Mutating a helical minibinder against an S24 family peptidase

How can a small protein cover exposed nonpolar side chains without stranding the polar groups among them? Burying a ring or a hydrocarbon chain is usually favorable, but a charge or an amide taken out of water needs a new partner. The site considered here mixes both kinds of surface. It lies on an S24 family peptidase from Enterobacterales, and the sequence shown may be a single domain of that protein.

Target sequence: MKNTNMTVNERIRTRMRELGLKNKDLSNATKASKGTVSQWVNGGNGPSSQYITPLAKILQVTEQWLLQGGTRQTPLNNETHIRRVSKIPLLTFDQAGEWSDIMNQNPELVKSWITVSEELSPFAFAVIMDNDSMVSQSGSITIPEGATIIVDPEEKPITGKIVLSYLDDKITPTIKKLSIDGNSIYLIPLNSNYKSTQISKLNQIIGVCQQILFKLP

The binder has 65 residues and two helices joined by a loop.

Starting sequence: SEEELKKFEKTFIQNRIGNLERYKKKAKEAIKKGSEFAKEFLELIEKSLKNHKEELKELKEELAQ

Folding the sequences together gives this model.
């Protein structure tokens, strides 16, 4: 029923899903082979004792919970246990293009900071959407004016991601959907009243938008 | 294609490393001027550089076969 006794394999799979981890992440963290990790994940052999400590660390659980189940608790006083809370600067669009200089030399220019319950790149920052070019009536994604947008400069920009990017002839960056077609890089507004543009270089992309936060009236 | 995606990934990582090297230089200059904040930022930059350089090495090996 709802109080099932999960196997260790099921607990591992469940935590991987919750944390967005892949078999590779477990292999790297535990130094176990890909085949060994596959056995843990797919219902084969459970992890031997040498792997329990690093496995519990990457899954952010206690060794007791991993081995025995029960009520899940976050390990206390564990140096490898990281709270998944980030405090990031809220920047204007002009500041966002210079975020590294601001953080290096003039952090006092950051007027506002936002706390986010998610592990982010240490270089992450936020902006407030100041136009309607990403408002879509027909798509599954829309970014209204006034939304807070969290940008990660270390996330890889791939087709379909929303990015913050300079245009070739502009000094203020913009938020658009990225489309890469061969060697051509397009920035596509979600609002059909705006035109797509092309950019020349991949390094014009400052970062990938990860989340939006929007206060409801 | 998969090979085209890997070539774009290589270019992205190379550009990221280039940017981080510039950020590292600026952080070191700010440290000379007494910025305590730049010391923390330099540590983050160096950690990210190490990770990206390792990723680039692995990707080059994959492309070279």
């Amino acid at each position: 029923m709802k109080n099932t006794n999960m196997t260790v394999n099921e607990r591992i799979r469940t935590r991987m899903r919750e944390l967005g981890l892949k078999n590779k992440d477990l292999s790297n963290a535990t130094k176990a082979s890909k085949g060994t990790v596959s056995q843990w994940v797919n219902g084969g052999n459970g992890p031997s004792s040498q792997y329990i400590t690093p496995l519990a660390k990457i899954l952010q659980v206690t060794e007791q919970w991993l081995l025995q189940g029960g009520t899940r608790q976050t390990p206390l006083n564990n140096e490898t246990h990281i709270r998944r809370v980030s405090k990031i600067p809220l920047l204007t669009f002009d500041q966002a293009g210079e975020w590294s200089d601001i953080m290096n030399q003039n952090p006092e220019l950051v007027k506002s900071w936002i706390t986010v319950s998610e592990e982010l790149s240490p270089f992450a920052f936020a902006v407030i959407m100041d136009n309607d070019s990403m408002v879509s009536q027909s798509g599954s994604i829309t970014i209204p004016e006034g939304a807070t947008i969290i940008v990660d400069p270390e996330e890889k920009p791939i087709t379909g991601k929303i990015v913050l990017s300079y245009l070739d002839d502009k000094i203020t960056p913009t938020i658009k959907k990225l489309s890469i077609d061969g060697n051509s890089i397009y920035l596509i507004p979600l609002n059909s009243n705006y035109k797509s543009t092309q950019i020349s270089k991949l390094n014009q992309i400052i970062g990938v938008c990860q989340q939006i936060l929007f206060k409801l009236p | 294609s998969e090979e085209e995606l890997k070539k774009f990934e290589k270019t992205f990582i190379q550009n990221r490393i280039g940017n981080l090297e510039r950020y590292k230089k600026k952080a070191k200059e700010a440290i000379k001027k007494g910025s305590e904040f730049a010391k923390e930022f330099l540590e983050l930059i160096e950690k990210s550089l190490k990770n990206h350089k390792e990723e680039l090495k692995e990707l080059k090996e994959e492309l070279a076969q």

Every structure and every effect on binding described here is computed, and none has been measured. Each round mutates the working design, meaning the best one so far, and is compared with it. At first this is the starting sequence, which the prediction cannot place on the target with confidence.

Round 1. E9D shortens an acidic side chain in the binder's first helix, where E9 has no reliably known partner. The ranking is essentially unchanged, and the binder's position remains uncertain. The charge is the same and only its reach differs, which seems too little to settle a binding mode. E9 stays.

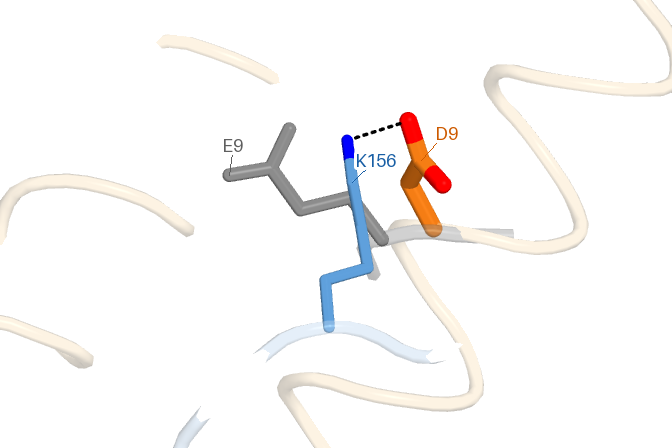
E9D near target K156, with the old side chain in gray, the new one in orange and target residues in blue. Throughout, dashed lines are the polar contacts of just the one model drawn; the description keeps to bonds found in a majority of the models.

Round 2. L20S/K26Y replaces a leucine with a small hydroxyl side chain and a lysine with an aromatic ring, both in the first helix. Neither original residue has dependable contacts. The variant ranks lower and is set aside. It is still not placed reliably, so contacts cannot explain the drop, although serine generally supports a helix less well than leucine.

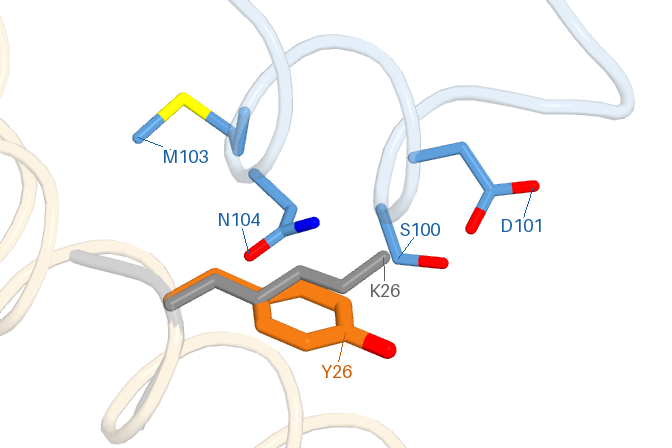
K26Y shown with target S100, D101, M103 and N104.

Round 3. A30D/A38W puts a charge in the first helix and a bulky indole in the second, in place of alanines with no established partners. Computed binding goes down, and both alanines remain. No trustworthy arrangement emerges. Either larger side chain might be hard to accommodate, but their effects cannot be separated.

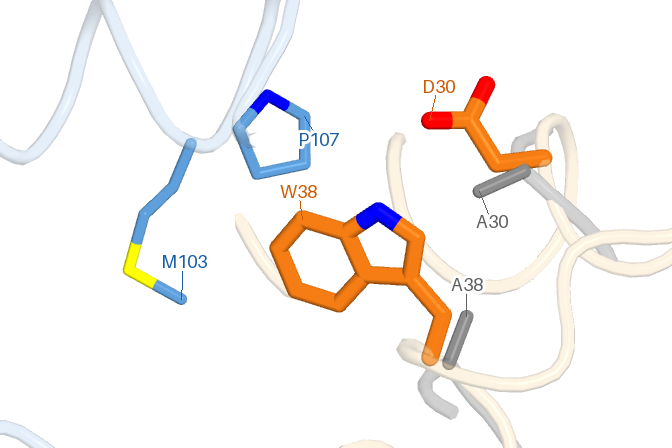
A38W and A30D shown with target M103 and P107.

Round 4. F8V/A27L shrinks one nonpolar side chain of the first helix and enlarges another. What F8 and A27 touch is uncertain at this stage. The pair comes out behind in the prediction and is dropped. With docking still unresolved, the cause could be the lost ring, the added bulk or both.

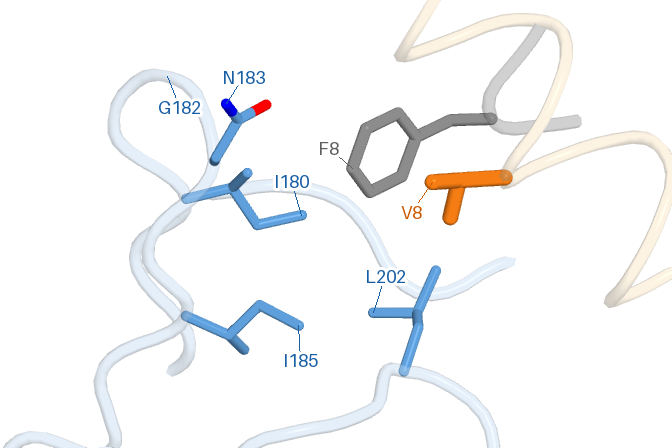
F8V shown with target I180, G182, N183, I185 and L202.

Round 5. A30G/F37L removes a methyl group from the first helix and exchanges a ring for a branched chain in the second, again at positions with no clear partners. Predicted binding holds about level. The binder still finds no definite position, so this says little about what either site prefers. The starting sequence remains the working design.

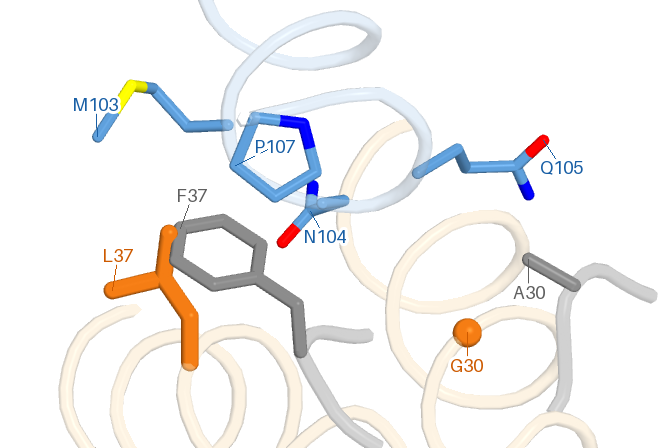
F37L and A30G shown with target M103, N104, Q105 and P107.

Round 6. Y23L/F41L turns an aromatic residue in each helix into leucine. Neither ring has contacts that can be trusted. The variant ranks about the same, stays ambiguously placed and is not kept. A neutral result for an undocked binder is weak evidence that these side chains are unimportant.

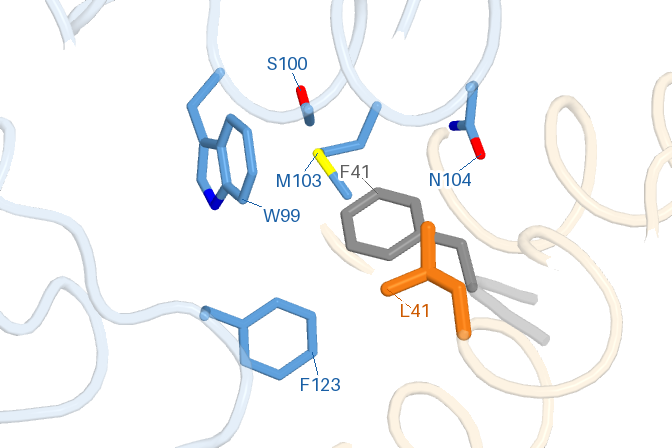
F41L shown with target W99, S100, M103, N104 and F123.

Round 7. H52W enlarges a ring in the second helix, where the histidine has no assignable contacts. The mutation is predicted to improve binding greatly, and it enters the working design. The binder now docks with confidence: W52 hydrogen-bonds to target E154 and lies against both E154 and K156. Tryptophan probably suits this charged patch because its NH can donate to a carboxylate while its broad face covers the hydrocarbon portions of glutamate and lysine.

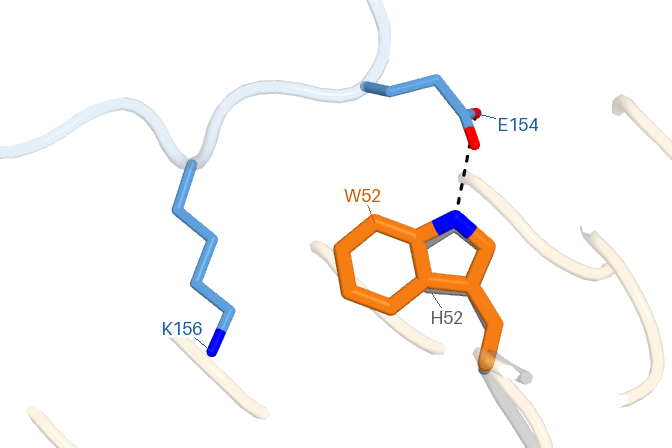
H52W shown with target E154 and K156.

Round 8. F37A/I45Y alters two positions in the second helix. Binder F37 rests on target M103, and I45 on target F123. The pair ranks higher, and both mutations are carried forward. A37 only grazes M103 and P107, whereas Y45 keeps the F123 contact, extends to W99 and N104, and hydrogen-bonds to N104. Around it, binder L44 picks up F123, L20 loses it, and F41 leaves S100 and N104. Tyrosine plausibly fits a spot where aromatic rings adjoin an amide, though removing F37 may also contribute.

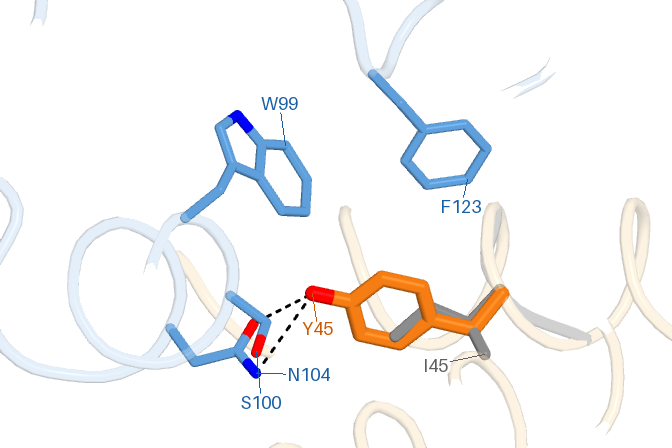
I45Y shown with target W99, S100, N104 and F123.

Round 9. W52Y substitutes a phenol for the indole that packs on target E154 and K156 and hydrogen-bonds to E154. Computed binding falls sharply, so W52 stays. Y52 still makes the hydrogen bond but loses the packing on both residues. Farther away, binder F8 shifts from target G182, N183 and I185 to L202, and L20 regains F123. Since histidine and tyrosine can both donate hydrogen bonds, the advantage of tryptophan probably lies in its size and shape.

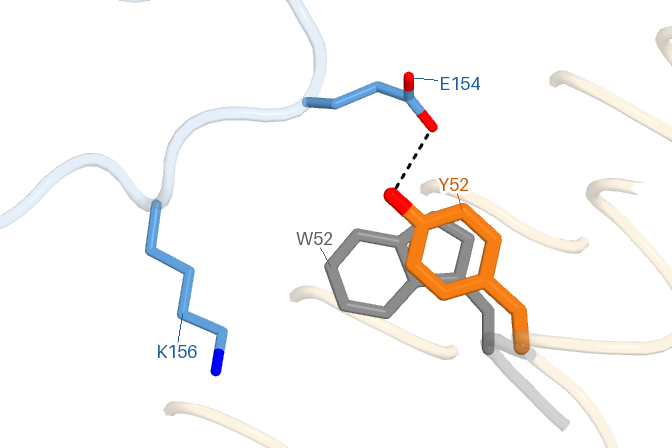
W52Y shown with target E154 and K156.

Round 10. L20Q makes a first-helix position polar. The leucine only brushes target F123 and E154. The variant comes out behind in the prediction and is discarded. Q20 touches the same residues just as lightly, so local contacts do not explain the result. Elsewhere, binder F8 loses target N183, F12 loses E155 and Y45 loses W99. Leucine may help hold the helices in position, an idea compatible with round 2, where serine also replaced it.

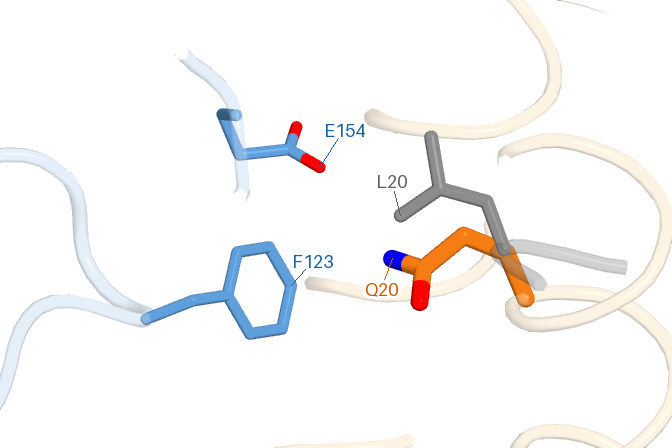
L20Q shown with target F123 and E154.

Round 11. E54Q removes a charge from a second-helix residue that has no persistent contact with the target. The ranking hardly moves, and E54 is retained. Q54 also lacks a steady partner, although binder F8 gains a contact with target L202. The charge at position 54 appears to matter little.

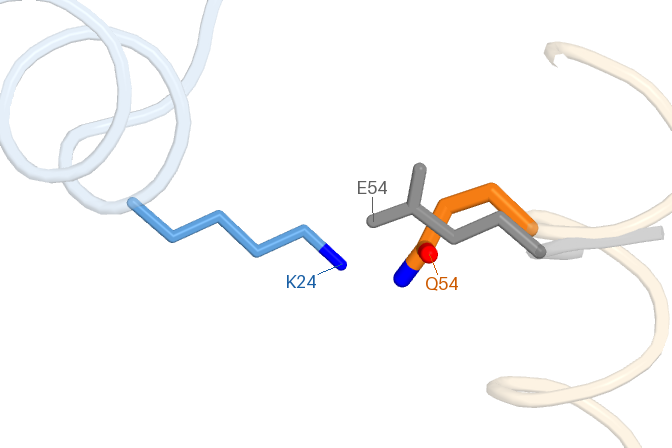
E54Q shown with target K24.

Round 12. L44M puts a more flexible chain where leucine, in the second helix, lies against target P122 and F123. Predicted binding is about unchanged, and the mutation is not adopted. M44 keeps those contacts and reaches W99, while binder L20 settles on F123. Added contacts need not bring a gain, perhaps because holding a flexible side chain still has a cost.

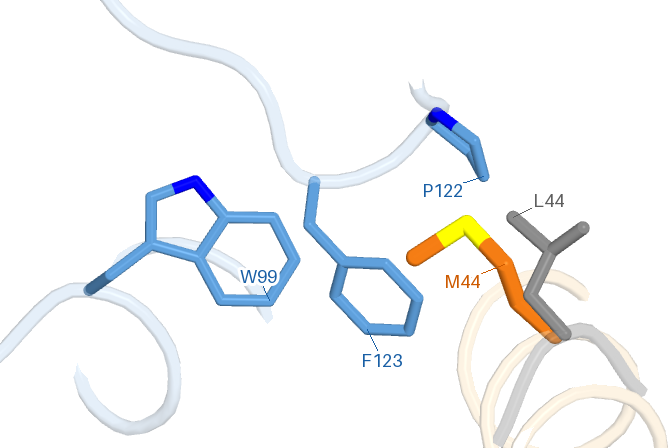
L44M shown with target W99, P122 and F123.

Round 13. K26I/E54D changes one residue in each helix. Binder K26 packs against target D101 and forms a salt bridge with it, while E54 has no lasting partner. The pair ranks level with the working design, which stays as it is. I26 gives up D101 and lies on N104 and Q105, and D54 remains unengaged. The new packing may offset the lost salt bridge, or the bridge may be worth little.

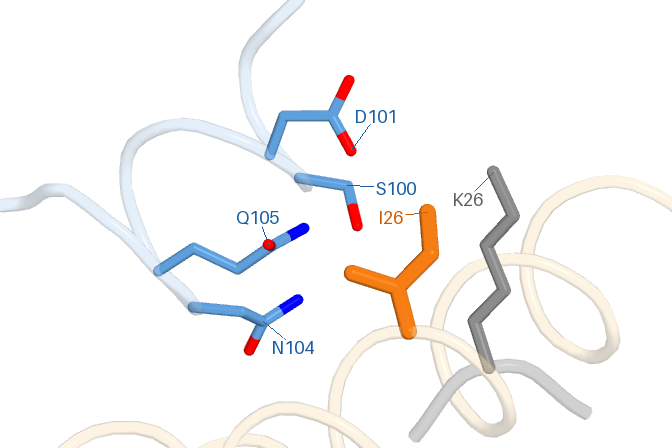
K26I shown with target S100, D101, N104 and Q105.

Round 14. F41L/L44D changes neighbors on one face of the second helix. Binder F41 sits on target W99 and M103, and L44 on P122 and F123. Computed binding goes up, and both mutations join the working design. L41 keeps its predecessor's partners and adds N104, while D44 touches the same residues as L44. In the first helix, L20 gains F123, A30 meets N104 and Y23 forms a backbone hydrogen bond with N104, although R16 stops packing on E154. The smaller side chains may let the binder settle closer to the target helix carrying N104, but neither mutation can take the credit alone.

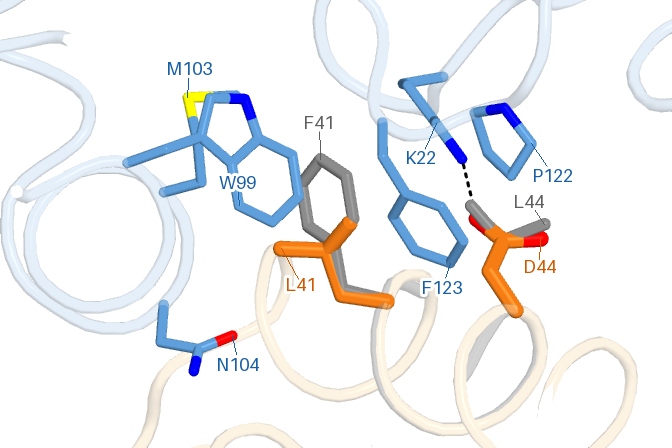
F41L and L44D shown with target K22, W99, M103, N104, P122 and F123.

Round 15. A38K/Y45F adds a long basic side chain to the second helix and removes a hydroxyl from it. Binder A38 touches target N104, and Y45 packs on W99, N104 and F123 while hydrogen-bonding to N104. The pair is predicted to impair binding severely and is rejected. K38 stays against N104 and hydrogen-bonds to the backbone of M103 and N104, but F45 retains only F123. Binder A30 also loses N104, and F8 trades G182 and I185 for L202. The hydroxyl may be what holds ring 45 in place, or the lysine may crowd its surroundings. Round 3 is compatible with a dislike of bulk at position 38, but it too involves a second mutation.

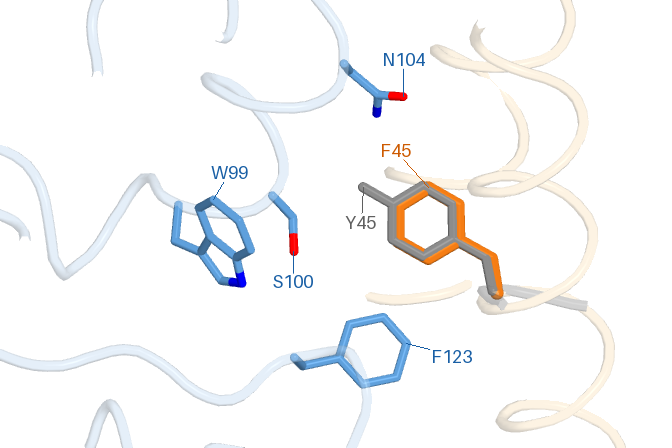
Y45F shown with target W99, S100, N104 and F123.

Round 16. D44S swaps the aspartate lying against target P122 and F123 for a small neutral residue. There is no clear change in computed binding, and D44 stays. S44 touches the same residues, which suggests that the gain in round 14 does not depend on a negative charge here.

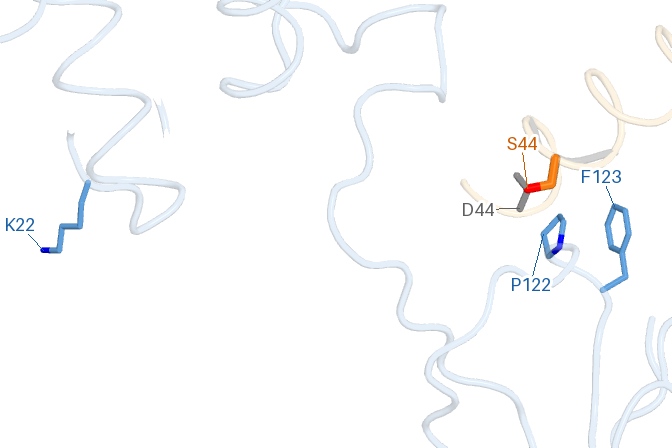
D44S shown with target K22, P122 and F123.

Round 17. E40D shortens an acidic residue of the second helix that does not consistently reach the target. The variant ranks alongside the working design and is not taken up. D40 has no steady partner either, as expected for a conservative change outside the interface.

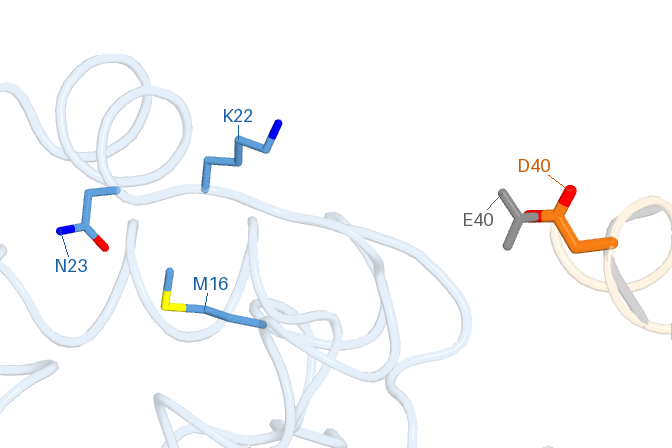
E40D shown with target M16, K22 and N23.

The best design overall is the one from round 14, carrying F37A/F41L/L44D/I45Y/H52W. It ranks far higher than the start, and its interface is predicted with confidence.

Final sequence: SEEELKKFEKTFIQNRIGNLERYKKKAKEAIKKGSEAAKELLEDYEKSLKNWKEELKELKEELAQ

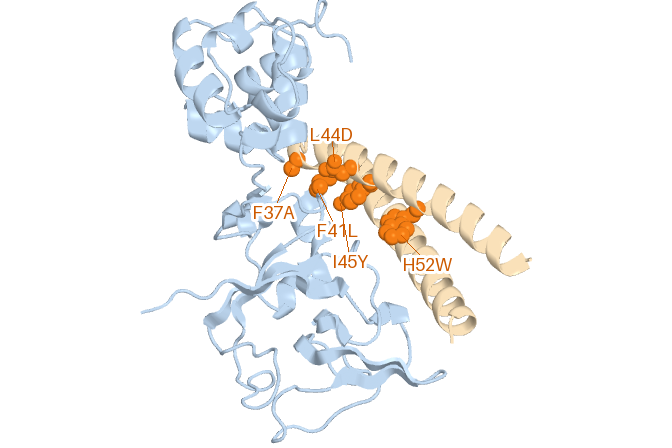
The final complex, with the target in pale blue, the binder in pale orange and side chains that differ from the start as orange spheres.

The predictions favor a binder that pairs broad packing with hydrogen bonds at two places. The best supported is tryptophan at binder position 52, against target E154 and K156. Around it, binder R16 and S48 make polar contacts with E154, and E9 and E55 form salt bridges with K156. The other is tyrosine at position 45, spanning target W99, N104 and F123, although its evidence comes only from paired mutations. Target N104 is also met by binder Y23, A30, S35, A38 and L41.

Leucine is favored over glutamine at position 20, and the best design has leucine at 41 and alanine at 37 and 38. Binder F8 covers target I180, G182, N183 and I185, and F12 covers E155, K156 and P157, though neither is tested alone. Positions 40, 44 and 54 tolerate the conservative changes tried, and the salt bridge from K26 appears replaceable. The predictions argue against a smaller ring at 52, a polar residue at 20, and the combination of a long side chain at 38 with loss of the hydroxyl at 45.